Client: Let's start with the basics. What is the target?

Consultant: It is an HtrA protease/chaperone protein from Rubrobacteraceae, and the sequence may be only one domain of it. HtrA proteins are widely known for their role in protein quality control. Everything said here about structure or binding is computed, and none of it has been measured in a laboratory.

Client: These are the two chains, each numbered sequentially.

Target sequence: MPSEVAWRVAGALEERGSVKRGYLGILSQPVHLPSAQSAGLGEGRGGLLVVGVEDGSPAGKGGMLLGDILVSLDATPVADTDELQALLTGGRVGREVPVDVVRGGELQTLRVTIGERG
Starting binder, 91 residues: MSPHLKIIFKNLFKQLKKYLPQKEVVKEVNKLDKQIDEPAKKMFKKIDKFFKKLRKKIKSPEVKRRAFFFQTLLYNFEENGSDEFFHIYHQ

Backbone model:
Amino acid sequence: MPSEVAWRVAGALEERGSVKRGYLGILSQPVHLPSAQSAGLGEGRGGLLVVGVEDGSPAGKGGMLLGDILVSLDATPVADTDELQALLTGGRVGREVPVDVVRGGELQTLRVTIGERG
Amino acid sequence: MSPHLKIIFKNLFKQLKKYLPQKEVVKEVNKLDKQIDEPAKKMFKKIDKFFKKLRKKIKSPEVKRRAFFFQTLLYNFEENGSDEFFHIYHQ
């Protein structure tokens, strides 16, 4: 195997035991965006509807609101819960990252500091 | 429409009135509620027209956000059905 592939495989085998899990503090539900009026991202695009924000959470402190549709974290598109969970597992604890949401049909970028799952 | 679907629409109407309590909005929601016995497809169309009218009249960002939330829920409920739509995840 190429050396960069081998080192990525070794890193993946160690990830669960050595990498802290990040957290936002939201209750989410996978959704598809309605029509093109939803911020021009296109009908049927996947995202995560925020149906709850925990008090004092990273999401709350970053300005996420109930009804936001999370569509990107740290400039990476998010279409479902597995994609978001993978990004949160990826060693972002303590980092302030851009989070794109669709709010009231408009795209907005928030700054959220990723919390540590307790 | 089915009894299960009537319950879902009635809950939607209750939540719409709770989070969009303007007199004009409540009046329109009450009109929809009076039509609850119509076929489900017709009710979906009426609710879509309701949100289109509301978007034209909405000036408050808060009202826009709340209306968008309900519009998104309805779109996904009509498209996906009930079972998958009710799963909520902590993240």
């Amino acid at each position: 195997m190429p050396s960069e592939v081998a080192w990525r495989v070794a890193g993946a085998l160690e990830e669960r035991g050595s990498v802290k899990r990040g957290y936002l503090g939201i209750l989410s539900q996978p959704v598809h965006l309605p029509s093109a009026q939803s911020a021009g991202l296109g009908e049927g695009r996947g995202g995560l509807l925020v149906v709850g924000v925990e008090d004092g959470s990273p999401a709350g402190k970053g300005g996420m609101l109930l009804g936001d549709i999370l569509v990107s974290l740290d400039a990476t598109p998010v279409a479902d819960t597995d994609e978001l969970q993978a990004l949160l597992t990826g060693g972002r604890v303590g980092r302030e990252v851009p989070v794109d949401v669709v709010r009231g049909g408009e795209l907005q970028t928030l700054r959220v500091t990723i919390g540590e799952r307790g | 429409m089915s009894p299960h679907l009537k319950i879902i629409f009635k809950n939607l109407f209750k939540q719409l009135k709770k989070y969009l309590p303007q007199k004009e909005v409540v009046k329109e929601v009450n009109k929809l509620d009076k039509q609850i016995d119509e076929p489900a497809k017709k009710m979906f169309k009426k609710i879509d027209k309701f949100f289109k009218k509301l978007r034209k009249k909405i000036k408050s960002p808060e009202v826009k956000r709340r209306a968008f939330f309900f519009q998104t829920l309805l779109y996904n409920f009509e498209e996906n059905g009930s079972d998958e739509f009710f799963h909520i995840y902590h993240q």

Where does the binder sit?

Consultant: It sits on a largely greasy surface of the target. Strand residues Ile26 to His32, Leu48 to Val51 and Ile69 form much of it, with Thr81, Leu84 and Leu88 on a helix beside them. Polar and charged groups, including Gln29, Glu54 and Arg103, are mixed in. In the model, the binder's helix 4 lays Phe68, Phe69, Thr72 and Leu73 on this surface, while its C-terminal strand, Tyr89 to Gln91, pairs with the target strand around Ser28.

Client: Take L73Q + F85V first, one mutation on helix 4 and one in the loop after it. Does the pair hurt the binder's predicted binding?

Consultant: Yes, the prediction is worse, so the starting design remains the working design. Binder Leu73 packs against target Leu49, and binder Phe85 packs on target Gln29 and hydrogen-bonds to it through its backbone. With both changed, the model no longer settles on a reliable placement. Swapping a greasy side chain for a polar one beside Leu49 may contribute, but the two effects can't be separated.

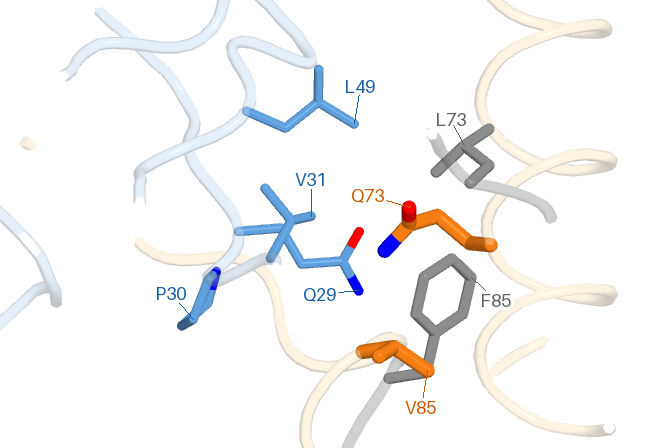
L73Q + F85V, with the old side chains in gray, the new ones in orange and target residues Gln29, Pro30, Val31 and Leu49 in blue. In every panel, a dashed line is a polar contact in that particular model; only those that persist from model to model count as bonds in the text.

Client: Next is T72V + H90Y, on helix 4 and the C-terminal strand. How would you characterise the predicted outcome?

Consultant: Improved binding, and the pair carries forward into the working design. Val72 keeps Thr72's packing on target Val31 and Ile69. At position 90, His touches only target Leu27, whereas Tyr also reaches Gly25 and Glu54 and hydrogen-bonds to Glu54. The larger aromatic ring with its hydroxyl plausibly helps, though the gain belongs to the pair.

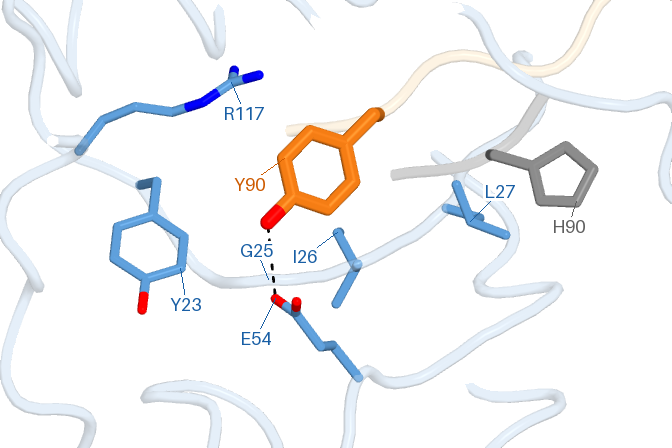
H90Y, with the old binder laid onto the new pose, near target residues Gly25, Leu27 and Glu54.

Client: Now N76Q on helix 4. Does this variant show enhanced predicted affinity over the working design?

Consultant: No, it is strongly diminished, and the mutation is dropped. Asn76 packs on target Val31 and His32, and its side chain hydrogen-bonds to the backbone of His32. With Gln the model finds no dependable pose. The extra length may disturb that fit, but without a pose the contacts can't confirm it.

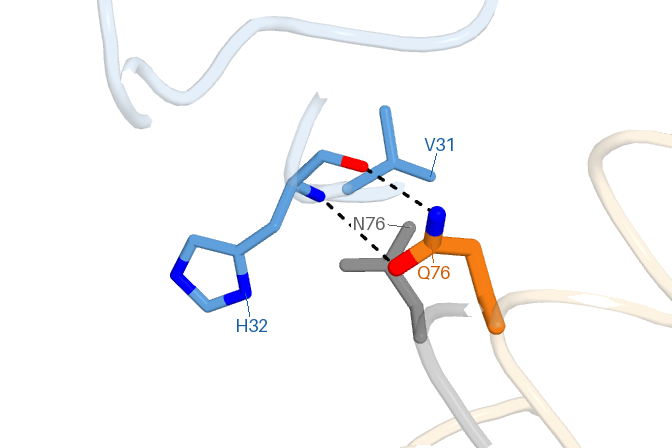
N76Q, near target residues Val31 and His32.

Client: What about Q91I, at the very end of the strand? Does it hurt predicted binding?

Consultant: No, binding is essentially unchanged, and the working design stays as it is. Gln91 pairs through its backbone with target Leu24, Gly25 and Ile26, and its side chain hydrogen-bonds to Ser28 and the backbone of Thr81. Ile loses those side-chain bonds and the pairing with Leu24, but packs on Ile26, Thr81, Leu84 and Leu88. Greasy contact appears to make up for lost polar contact.

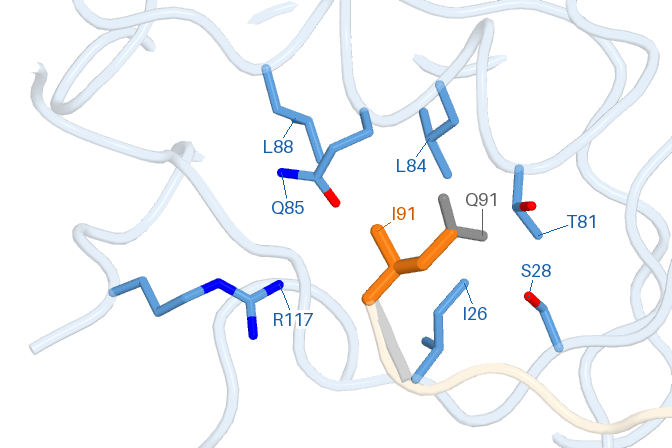
Q91I, near target residues Ile26, Ser28, Thr81, Leu84 and Leu88.

Client: Then R55K on helix 3, which keeps the positive charge. What is the predicted outcome?

Consultant: Improved binding, by a large margin, so Lys55 joins the working design. The local contacts don't explain it: Arg55 packs on and hydrogen-bonds to target Gln37 and also bonds to the backbone of Gly104, while Lys55 has no steady contact. Elsewhere, binder Ile8 now packs on Gln29 and Val51, and Asn11 hydrogen-bonds to the backbone of Val51. Those helix 1 contacts accompany the gain, but may not cause it.

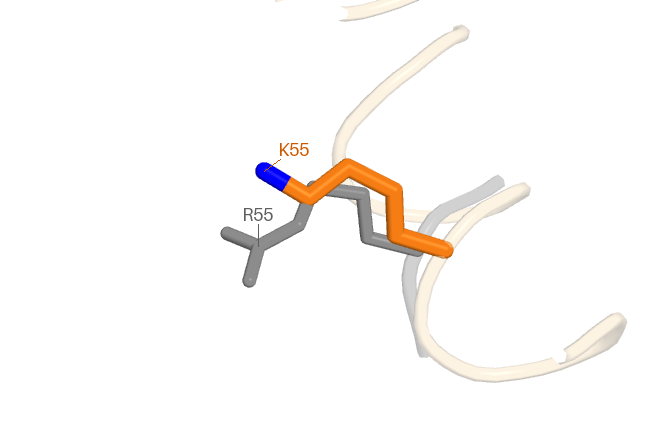
R55K, with the old binder laid onto the new pose and no target residue close enough to be drawn.

Client: Back to position 73, this time with L73A alone. Is predicted affinity enhanced over the working design?

Consultant: No, it is greatly diminished, and Leu73 stays. Leu73 packs on target Leu49, and with Ala the model again has no trustworthy pose. Ala is still nonpolar but much smaller, so it probably leaves that contact underfilled.

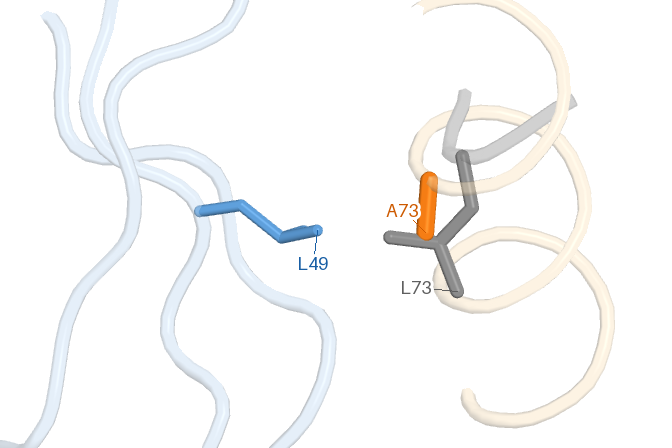
L73A, near target residue Leu49.

Client: Consider Y75A + F85M, on helix 4 and the loop. Does the pair hurt predicted binding?

Consultant: No, binding is essentially unchanged, and neither mutation is adopted. Tyr75 packs on target His32, Leu33 and Pro34 and hydrogen-bonds to Glu43; Ala keeps only Pro34. Phe85 makes only marginal contact in the current model, while Met85 forms a backbone hydrogen bond to Gln29. That bond may offset some of the loss at 75, but the pair doesn't show how much each change matters.

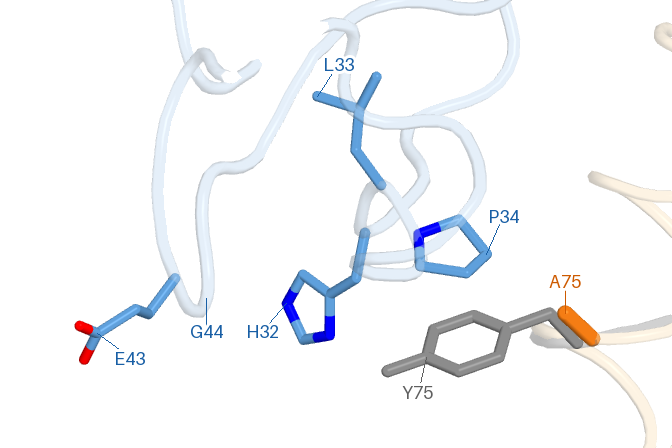
Y75A, from the Y75A + F85M variant, near target residues His32, Leu33, Pro34 and Glu43.

Client: If Ala is smaller than Leu at 73, L73F goes the other way. How does it come out?

Consultant: Impaired binding, with a large predicted drop, so the working design is kept. Phe73 still packs on target Leu49, but binder Ile8 loses its contact with Gln29 and Tyr75 loses Leu33. The bulkier ring may crowd the space and disturb its neighbours.

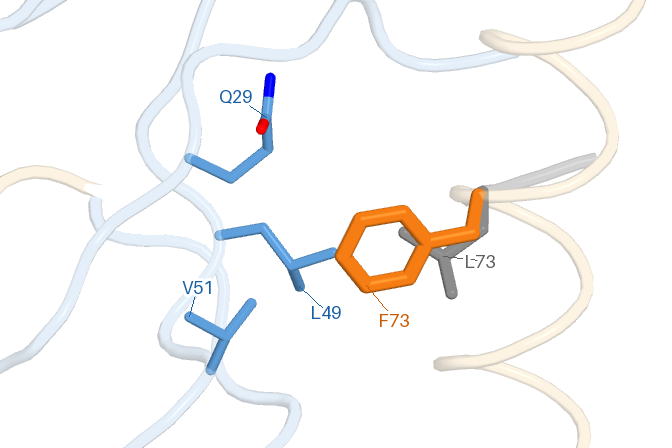
L73F, near target residues Gln29, Leu49 and Val51.

Client: R66L, on helix 4, removes a positive charge. Does it show enhanced predicted affinity?

Consultant: Yes, enhanced, and Leu66 enters the working design. Binder Arg66 hydrogen-bonds to the backbone of the target's own Leu66; the new side chain hardly meets that residue. Its neighbours do more: binder Lys64 packs on target Gly104, while binder Arg65 packs on target Leu65 and hydrogen-bonds to the backbone of target Leu66. Perhaps removing one of several clustered positive charges lets the others settle better.

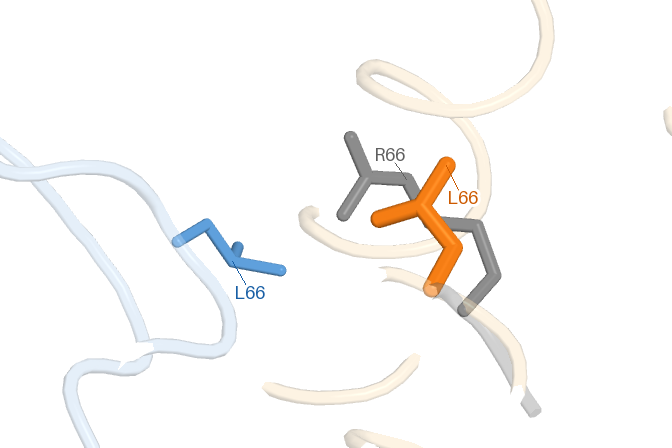
R66L on the binder, near the target's Leu66.

Client: With the working design changed, is Q91I worth another look? Does it hurt predicted binding now?

Consultant: No, binding is again essentially unchanged, and Gln91 stays. Ile91 keeps the backbone pairing with target Leu24, Gly25 and Ile26 and the packing on Thr81 and Leu84. It gives up the side-chain hydrogen bonds to Ser28 and the Thr81 backbone, while binder Tyr89 gains a backbone bond to Ser28. The preserved pairing probably matters more than the side chain.

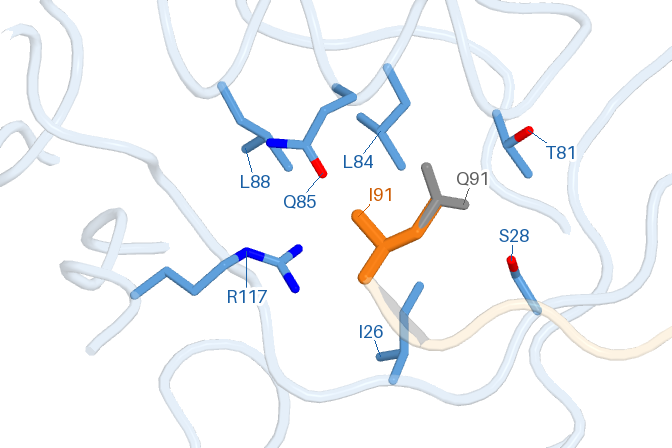
Q91I in the updated working design, near target residues Ile26, Ser28, Thr81 and Leu84.

Client: I88L, in the loop just before the strand, only reshapes a greasy side chain. What is predicted?

Consultant: Unchanged binding, so Ile88 is retained. Ile88 packs on target Leu27 and Val51; Leu88 keeps Val51 and exchanges Leu27 for Gln29. The two side chains are similar in size and greasiness, which fits the result.

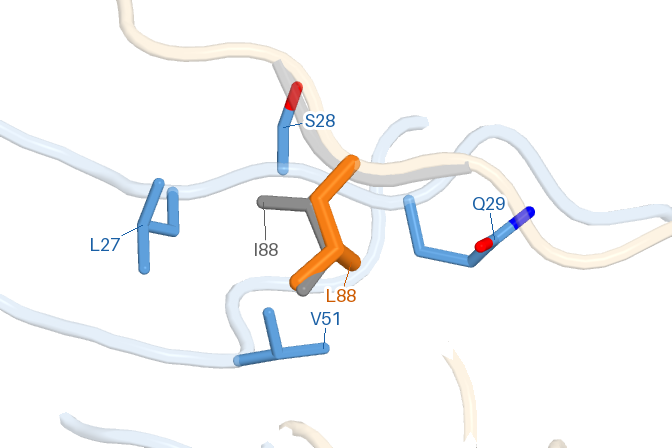
I88L, near target residues Leu27, Gln29 and Val51.

Client: Q15D puts a negative charge on helix 1. Is its predicted affinity higher than the working design's?

Consultant: No, it is comparable, and Gln15 remains. Both side chains pack on target Leu66, and no new charge pairing appears, so the added charge seems to have little to act on.

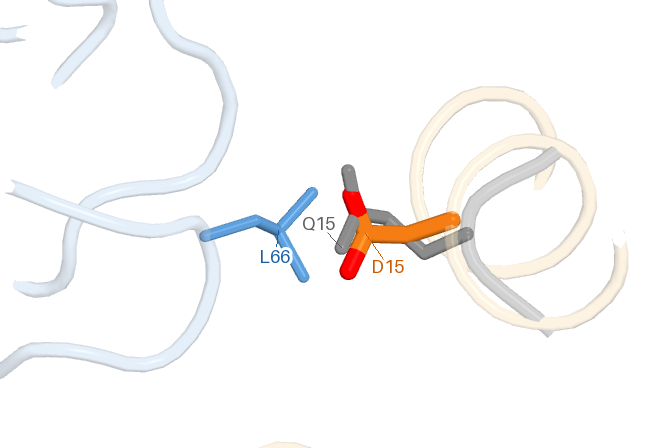
Q15D, near target residue Leu66.

Client: Y75W swaps one aromatic for a larger one. Does it hurt predicted binding?

Consultant: No, binding is essentially unchanged, and Tyr75 stays. Tyr75 currently packs on target His32 and Pro34; Trp keeps both and adds Leu33. The extra contact brings no clear predicted benefit.

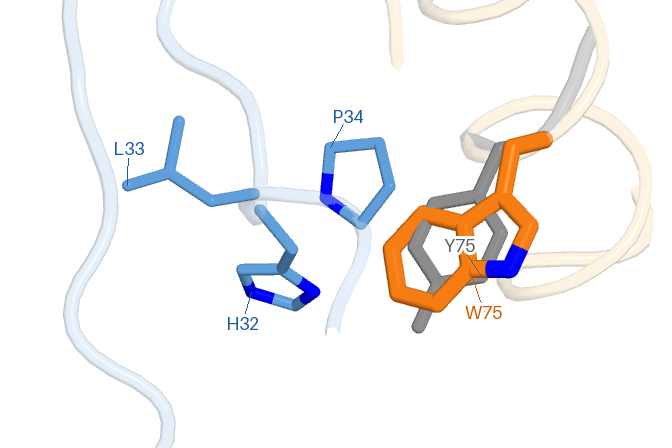
Y75W, near target residues His32, Leu33 and Pro34.

Client: Now Y75H + Y90E, on helix 4 and the strand. How would you characterise that pair?

Consultant: Unchanged binding is the prediction, and neither mutation is kept. His75 retains Pro34 but loses His32. Glu90 retains Leu27 but loses Gly25 and Glu54, including the hydrogen bond to Glu54. Placing an acid near the target's acidic Glu54 looks unfavorable, yet no penalty shows, and the contacts don't explain why.

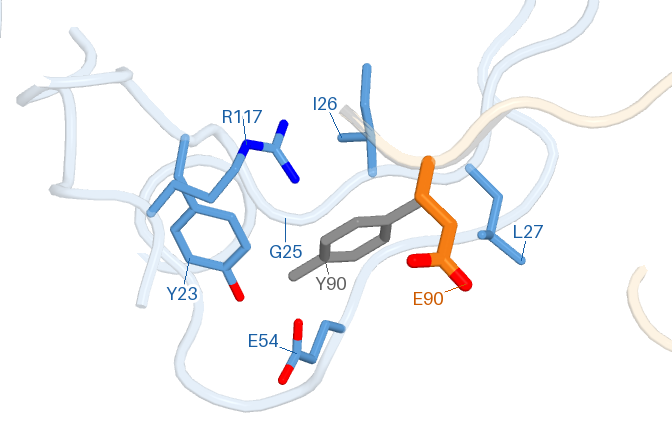
Y90E, from the Y75H + Y90E variant, near target residues Gly25, Leu27 and Glu54.

Client: Y19E + N76Q joins a helix 1 mutation to the earlier helix 4 one. Is predicted affinity enhanced?

Consultant: No, it is comparable, so the working design stands. Tyr19 only grazes target Leu65, and Glu19 has no steady contact. Gln76 here keeps Asn76's packing on Val31 and its side-chain bond to the His32 backbone. Nearby, Tyr75 and Glu79 lose contacts with His32, while Val72 and Gln71 gain contacts with Gln37. Gln76 fares far better than when tried alone, but the working design has since changed and Y19E is present, so the reason is unclear.

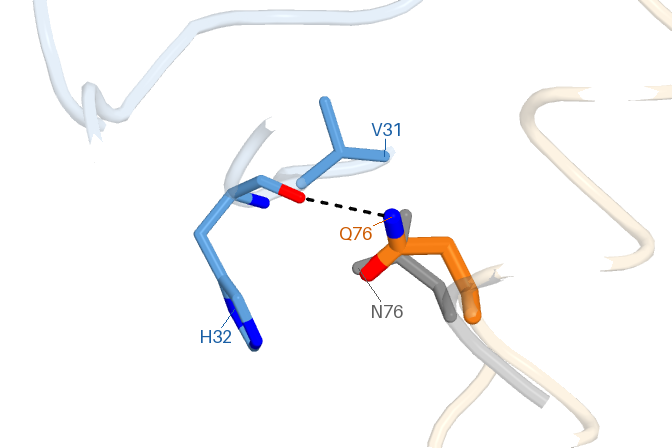
N76Q, from the Y19E + N76Q variant, near target residues Val31 and His32.

Client: And F69Y, in the middle of helix 4's greasy face? Does the added hydroxyl hurt predicted binding?

Consultant: No, binding is essentially unchanged, and Phe69 is kept. Both rings pack on target Leu49, Val51, Leu66 and Gly67. The shared aromatic ring probably accounts for the similarity.

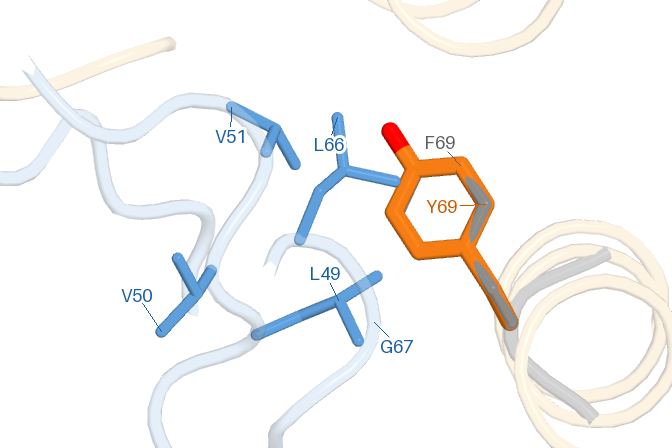
F69Y, near target residues Leu49, Val51, Leu66 and Gly67.

Client: So which design is the overall best?

Consultant: The one carrying T72V, H90Y, R55K and R66L, which is predicted to bind far better than the start.

Final design: MSPHLKIIFKNLFKQLKKYLPQKEVVKEVNKLDKQIDEPAKKMFKKIDKFFKKLKKKIKSPEVKRLAFFFQVLLYNFEENGSDEFFHIYYQ

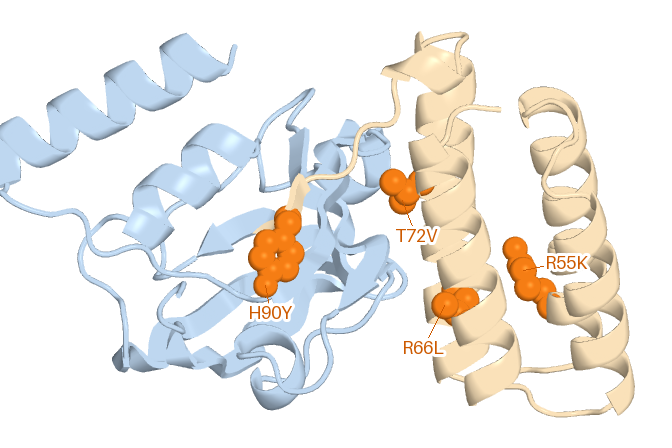
The whole final complex, with the target in pale blue, the binder in pale orange and the side chains that differ from the start as orange spheres.

Client: What does this target want from a binder?

Consultant: The predictions favor a greasy helix face combined with a pairing strand. On helix 4, position 73 is the most demanding: it wants Leu against target Leu49, since Ala and Phe each bring a large predicted loss. Gln also did worse there, though alongside F85V. Position 69 wants an aromatic ring, and Phe or Tyr serves. Val suits 72, although its benefit was never separated from H90Y.

At 76, Asn is the safer choice, because Gln did very badly once and was tolerated later. Position 75 is forgiving. Lys at 55 and Leu at 66 are both favored over Arg, so a hydrogen bond from Arg is not automatically worth keeping.

On the strand, the backbone pairing of 89 and 91 is the feature to preserve. Gln or Ile works at 91, and Ile or Leu at 88. Tyr at 90 makes good contacts, but Glu was tolerated alongside Y75H, so Tyr isn't shown to be essential. Above all, avoid shrinking or enlarging the side chain at 73, and don't judge a mutation by its contact list alone.